Shaping a nanobody against a Paracoccaceae host attachment protein

A phenylalanine sits on one helix of this site on a host attachment protein from Paracoccaceae, with leucines nearby and charged residues around the rim. A second helix and a strand complete the surface.

The target sequence: MVREGMKTRRNMILVAAERDLRLLVADGSDEPIKELRHVRAADLDRAASDGLRLGRFPKLIADFVESEWRKGGYDRLTLVAGAQMLRDMRQELPDRLRDRIAAVLDREMIDRPLRDIAGQLRAVHAI

The starting nanobody, numbered sequentially rather than by an antibody scheme: QVQLQESGGGLVQAGGSLRLSCAASGSISDDYMFGWYRQAPGKQRELVAVIFIRSTFYADSVKGRFTISRDNAKNTVYLQMDSLRPEDTAVYYCNAIEFGSSYKAYWGQGTQVTVSS

The predicted pose of the binder on its target:
């Protein structure tokens, strides 16, 4: 249960689809979730000017998530994605982060407003 | 802001080696994707290698001969070039792209590599 609260620790929330990641954070019982990053593979391809792929997207986001986790202040990880992406992310996350997964929501929510995502996470007691 | 400065280019005989450095200044984090590109006279700039955290990618033409690496403590990215060939002659550029919301690309000024036969 992520109710709270008075703790200063943060819940890292990953909302992912096949080629998109939204990195969100929740850090209080009454505070809504906040979006820190939105990463699209297509934006990386366009910025690199030649359609670069660094391998499968789940591996890239697992490396990115580990990097963000090391910045500190997180004590749990919540995953929101369709079944195949959840499976892929679990395979690519290092054991230390996999052990911190406190909640999983098997649902495609990459295009949903933050209020909808927060509502679903509250409904399953992930926040 | 990120500024990038390449160094280490020069003239080398075929079969030789060079190590390029790309020093980054400004606020750099593990979130940046670094790449090496090259442009020969009259040709379009082409990708050589990319590194993001622990993931790397190489163009087919350099696989097995070039190695990209990163020293986060020094904010420096390297390109080790071995078994150089005349067709590797080009200006080599490094770039950095923030993996995340901005996607702004930063480019260095380039360093000339010339491989003589």
């Amino acid at each position: 249960m992520v109710r709270e609260g008075m703790k200063t620790r943060r819940n890292m929330i990953l909302v992912a689809a096949e080629r998109d990641l939204r990195l969100l954070v929740a850090d209080g019982s009454d505070e809504p979730i906040k979006e820190l990053r939105h990463v699209r593979a297509a934006d990386l391809d366009r910025a690199a000017s030649d359609g670069l792929r660094l391998g499968r997207f789940p591996k890239l986001i697992a490396d990115f998530v580990e990097s963000e986790w090391r910045k500190g202040g997180y004590d749990r990880l919540t995953l929101v994605a369709g079944a195949q992406m959840l499976r892929d992310m679990r395979q690519e996350l290092p054991d230390r982060l996999r052990d911190r997964i406190a909640a999983v929501l098997d649902r495609e929510m990459i295009d949903r407003p933050l209020r909808d995502i927060a509502g679903q996470l509250r409904a399953v007691h992930a926040i | 802001q990120v500024q990038l400065q390449e160094s280490g280019g020069g003239l080398v005989q075929a079969g030789g080696s060079l190590r390029l450095s790309c020093a980054a200044s400004g606020s750099i984090s593990d979130d940046y994707m670094f790449g090496w590109y090259r442009q020969a006279p009259g040709k379009q700039r082409e990708l050589v290698a990319v590194i993001f955290i622990r993931s790397t990618f190489y163009a087919d033409s350099v696989k097995g001969r070039f190695t990209i690496s990163r020293d986060n403590a020094k904010n420096t990215v390297y390109l080790q070039m071995d078994s150089l060939r005349p067709e590797d002659t080009a200006v080599y550029y490094c770039n950095a792209i923030e993996f995340g919301s901005s996607y702004k690309a930063y480019w260095g000024q380039g360093t000339q590599v010339t491989v003589s036969s």

All structures and binding outcomes here were computed, and none was measured. Each design was made from the best one up to that point, the template, and compared with it.

With F99Y/S101D in CDR3, predicted affinity decreased sharply. Binder Phe99 had rested against target Val39, Leu44 and Phe64, while Ser101 only grazed target Arg37. The design could not be placed reliably. A hydroxyl may suit that greasy patch poorly, but neither mutation was tested alone.

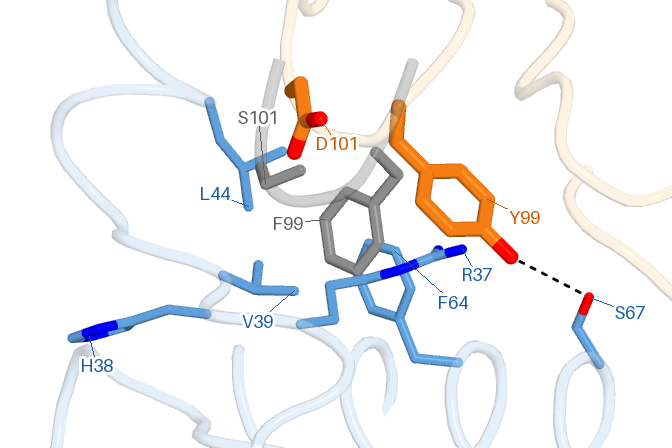
F99Y/S101D near target Arg37, Val39, Leu44 and Phe64, with old side chains gray, new ones orange and target residues blue. Throughout, dashed lines are the polar contacts of just the one model drawn; the text goes by what most predictions agree on, which may be fewer bonds.

S101R left predicted affinity about the same. The arginine lay against target Arg37, where added contact may have been offset by repulsion between like charges.

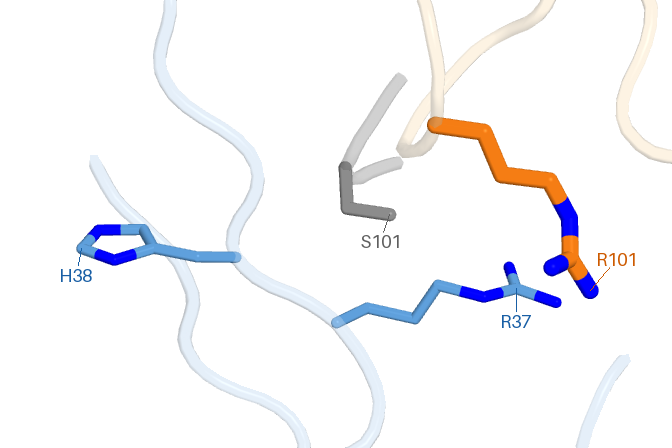
S101R beside target Arg37 and His38.

Y103F, also in CDR3, made little difference in silico. The tyrosine had met target Asp43 and Leu44, and the phenylalanine reached Val39 and Ala47 as well. However, the binder shifted and lost its hold on target Leu52, perhaps cancelling the gain.

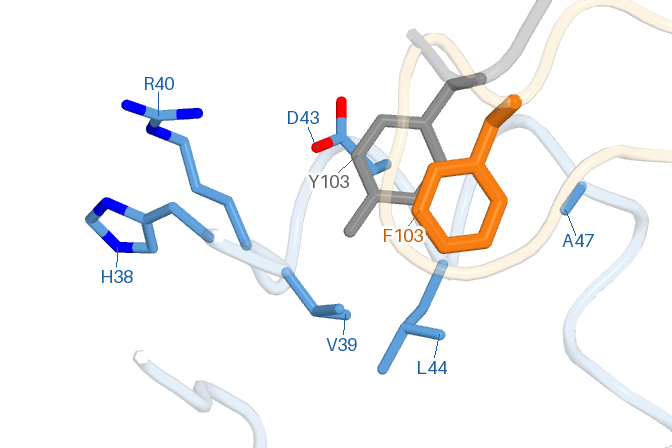
Y103F among target Val39, Asp43, Leu44 and Ala47.

F52Y/E98Q/G100D was about as likely to bind as the template, by the model. In CDR2, Tyr52 kept contact with target Phe64 and added Leu60 and Asp63 in a shifted pose. Positions 98 and 100 made little contact before or after. The starting design remained the template.

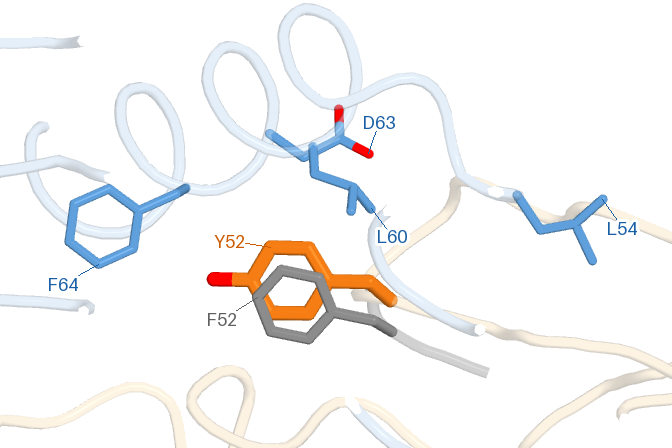
F52Y with target Leu54, Leu60, Asp63 and Phe64.

I97T/F99Y underperformed badly in silico. Binder Ile97 had covered target Ala47, so both mutations put hydroxyls at nonpolar contacts, and the resulting pose was uncertain. Two poor designs now shared Tyr99, which cast suspicion on it without isolating it.

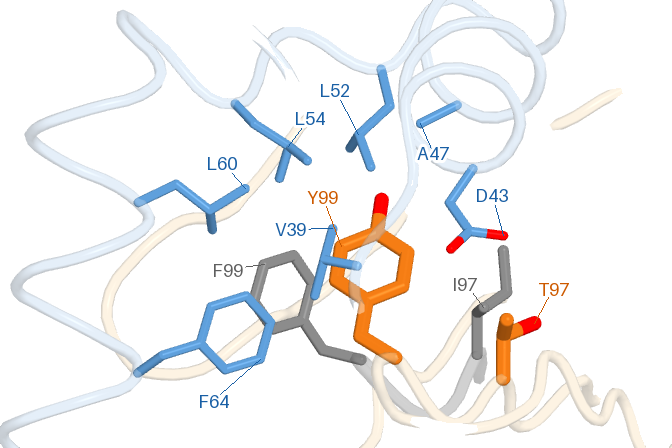
I97T/F99Y near target Val39, Ala47, Leu60 and Phe64.

F52K was expected to reduce affinity. It replaced a ring lying against target Phe64 with a flexible, charged chain, and no dependable pose emerged. Since tyrosine had been tolerated, this position probably favors an aromatic side chain.

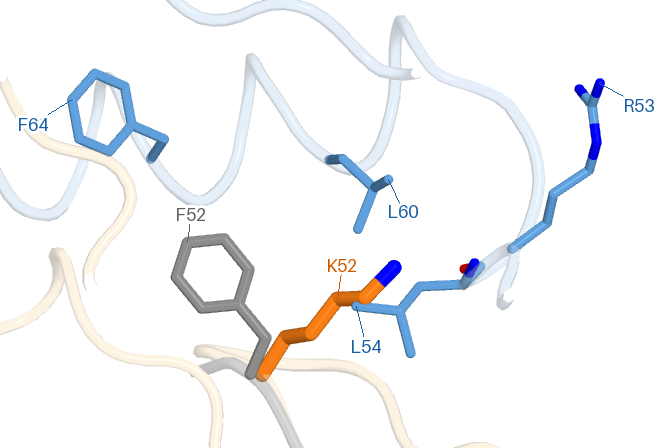
F52K laid onto the earlier design's pose, near target Leu54, Leu60 and Phe64.

I53M/I97L was less likely to bind, by the model. In CDR2, Ile53 had leaned on target Asp63 and Ser67, while Ile97 met Ala47. Both replacements stayed hydrophobic, so shape may have mattered, but the pose was too uncertain to tell.

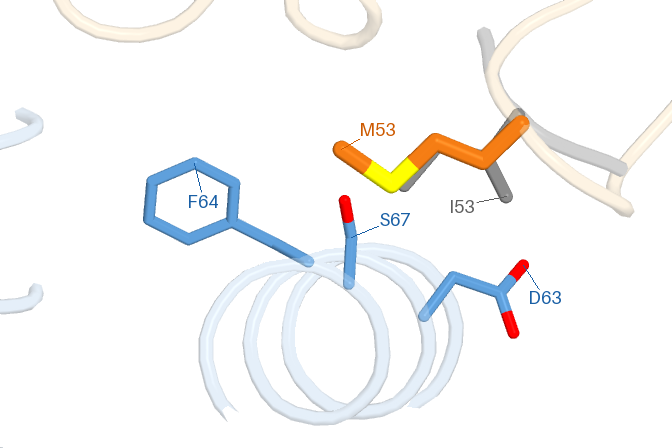
I53M beside target Asp63, Phe64 and Ser67.

S101P/S102E increased predicted affinity greatly and became the template. The serines had made little contact. Pro101 now sat against target Glu35 and hydrogen-bonded through its backbone to Arg40, while Glu102 found no steady partner. Binder Phe99 and Gly100 gained backbone-to-backbone hydrogen bonds with target His38, although a few contacts elsewhere lapsed. Proline restricts backbone motion and may have set CDR3 against the target strand, but the two mutations were not separated.

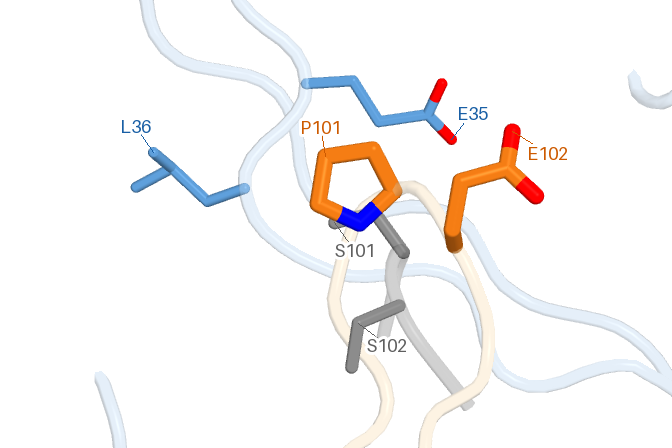
S101P/S102E near target Glu35 and Leu36, with the earlier binder superimposed on this design's pose.

Y103T outperformed the new template in silico and was carried forward. The tyrosine had lain across target Asp43 and Arg46. Threonine kept the Asp43 contact and hydrogen-bonded to both Arg40 and Asp43. A hydroxyl held close to the backbone apparently suited this charged spot better than a long ring.

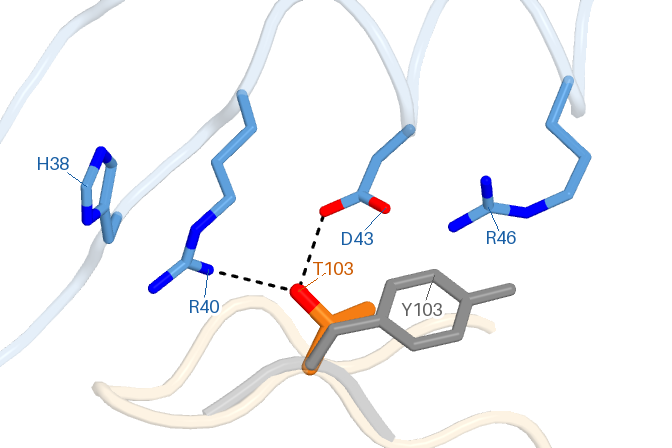
Y103T with target Arg40, Asp43 and Arg46.

For D31Y/F57Y, predicted affinity fell steeply. In CDR1, Asp31 had formed salt bridges with target Arg37 and Lys71. Tyr31 gave these up, touching Leu23, Arg37 and Phe64 and hydrogen-bonding to Glu68. In CDR2, Tyr57 reached target Leu52, which phenylalanine had not in this template. Binder Asp30 also lost its salt bridge to target Arg70. The added bulk may have disturbed the fit despite the new contacts.

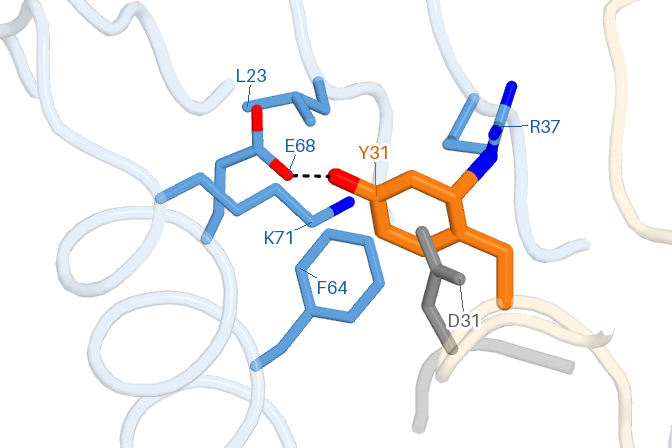
D31Y among target Leu23, Arg37, Phe64, Glu68 and Lys71.

F99M/G100N/T103I was far less likely to bind, by the model. It removed the ring beside target Val39, gave the strand-facing glycine a side chain, and took away the hydroxyl that bonded to target Arg40 and Asp43. The binder could not be positioned with certainty, and any of these losses could have contributed.

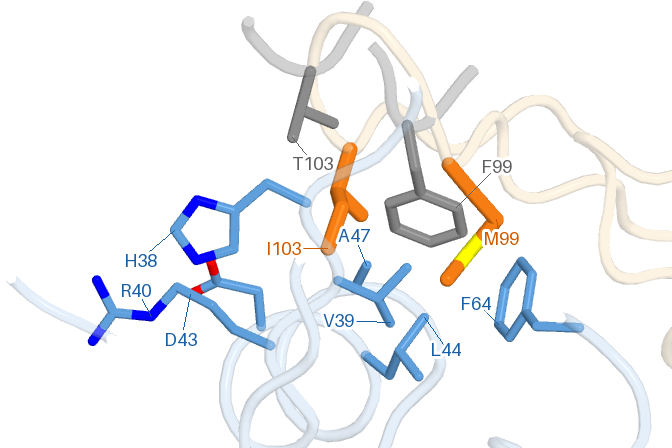
F99M and T103I near target Val39, Arg40, Asp43 and Phe64.

S55T/F57M in CDR2 was expected to reduce affinity substantially. Both original residues had only brushed the target. Thr55 remained marginal, Met57 settled against target Ala48 and Ser49, and binder Asp30 lost its salt bridge to Arg70. These modest changes do not explain so large a drop.

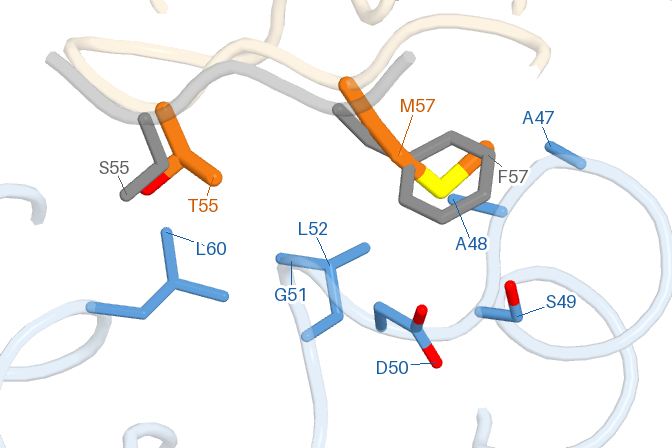
S55T/F57M near target Ala48, Ser49, Leu52 and Leu60.

D31S/M33L/S55H was more likely to bind, by the model, and became the template. Ser31 traded the aspartate's salt bridges for hydrogen bonds to target Glu68 and Lys71, removing a negative charge beside Glu68. Leu33 kept contact with target Ala47 but not Leu44. Where serine had hardly reached, His55 lay against target Leu54, Lys59 and Leu60 and hydrogen-bonded to Asp63. Binder Ser29 also gained a hydrogen bond to Lys71. Charge relief and fuller packing were both plausible causes.

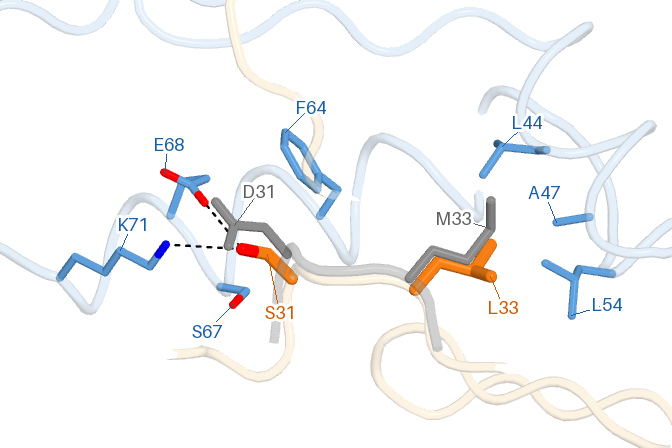
D31S/M33L with target Leu44, Ala47, Phe64, Glu68 and Lys71.

S31G produced no clear change in predicted affinity and was not kept. Glycine lost the hydrogen bonds to target Glu68 and Lys71 and only skimmed Phe64, suggesting that the serine's bonds contributed little.

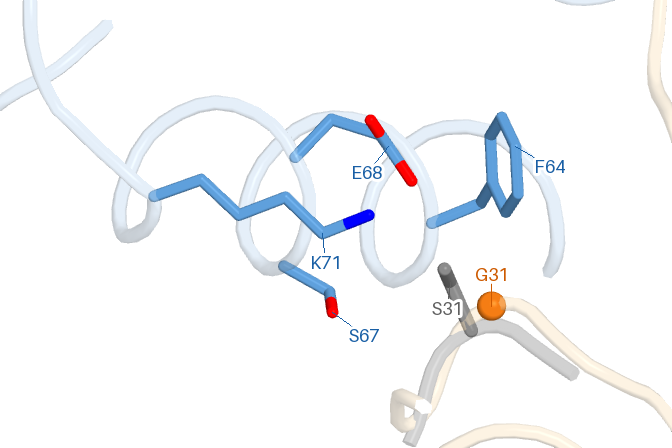
S31G near target Phe64, Ser67, Glu68 and Lys71.

D30G/I97L was expected to enhance affinity and became the template. Gly30 gave up a hydrogen bond to target Ser67 and a salt bridge to Arg70, while Leu97, like the isoleucine in this template, made only glancing contact near Ala47. Binder Glu102 gained a salt bridge with target Arg40. That may have helped, though the contacts at the mutated positions do not account for the gain. Leu97 had earlier fared poorly alongside Met53, so either its partner or the template evidently mattered.

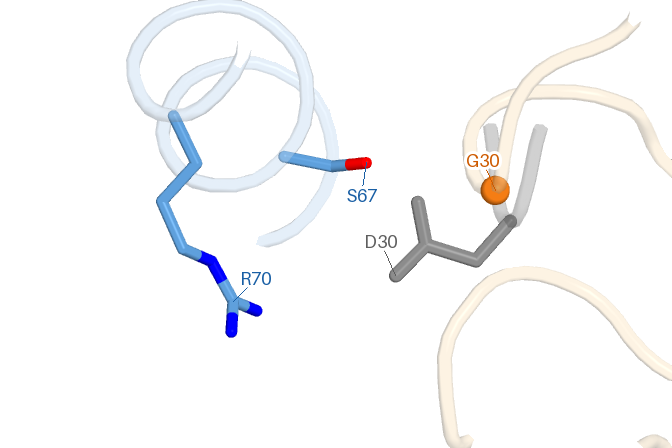
D30G beside target Ser67 and Arg70.

H55E/G100Y markedly underperformed in silico. Glu55 formed a salt bridge with target Arg56, but lost the histidine's contacts with Leu54 and Lys59 and put a negative charge near Asp63. Tyr100 leaned on target Arg37 in place of the glycine's backbone bond to His38, and binder Glu102 lost its salt bridge. Charge repulsion and disrupted strand pairing could each have been responsible.

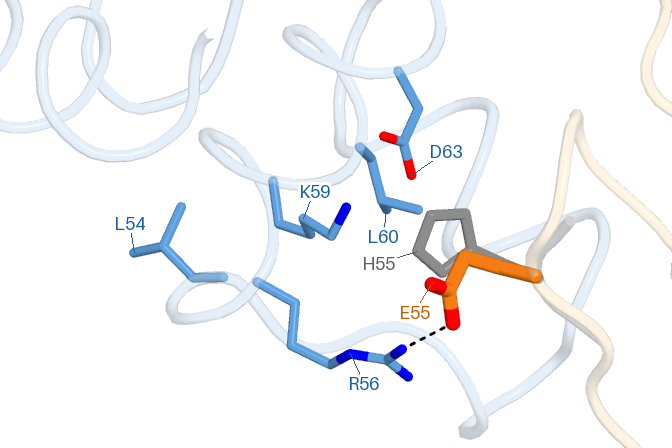
H55E among target Leu54, Arg56, Lys59, Leu60 and Asp63.

The best design overall carried D30G/D31S/M33L/S55H/I97L/S101P/S102E/Y103T. It was far more likely to bind than the starting nanobody, by the model, and its interface was predicted with confidence.

Its sequence: QVQLQESGGGLVQAGGSLRLSCAASGSISGSYLFGWYRQAPGKQRELVAVIFIRHTFYADSVKGRFTISRDNAKNTVYLQMDSLRPEDTAVYYCNALEFGPETKAYWGQGTQVTVSS

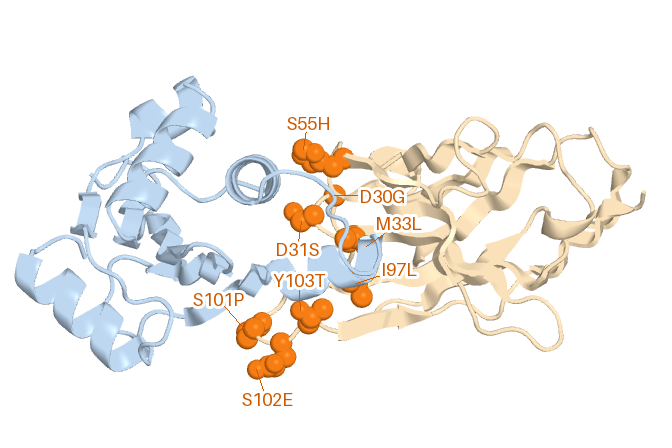
The final complex, with the target pale blue, the binder pale orange and side chains that differ from the start as orange spheres.

The predictions favor a binder that covers target Phe64, Leu44, Leu60 and Val39 with aromatic rings at positions 52 and 99. They favor a CDR3 that pairs with the backbone of target His38, with glycine at 100, proline at 101, and Glu102 and Thr103 engaging target Arg40 and Asp43. Along the Phe64 helix, the preferred arrangement has a small, uncharged residue at 31, Ile53 against the helix, Arg54 bridging to target Asp63 and Glu66, and His55 combining packing with a hydrogen bond. The clearest thing to avoid is lysine at 52. On evidence from combined mutations only, the predictions also disfavor replacing Phe99 or Phe57, tyrosine at 31 or 100, and an acid at 55.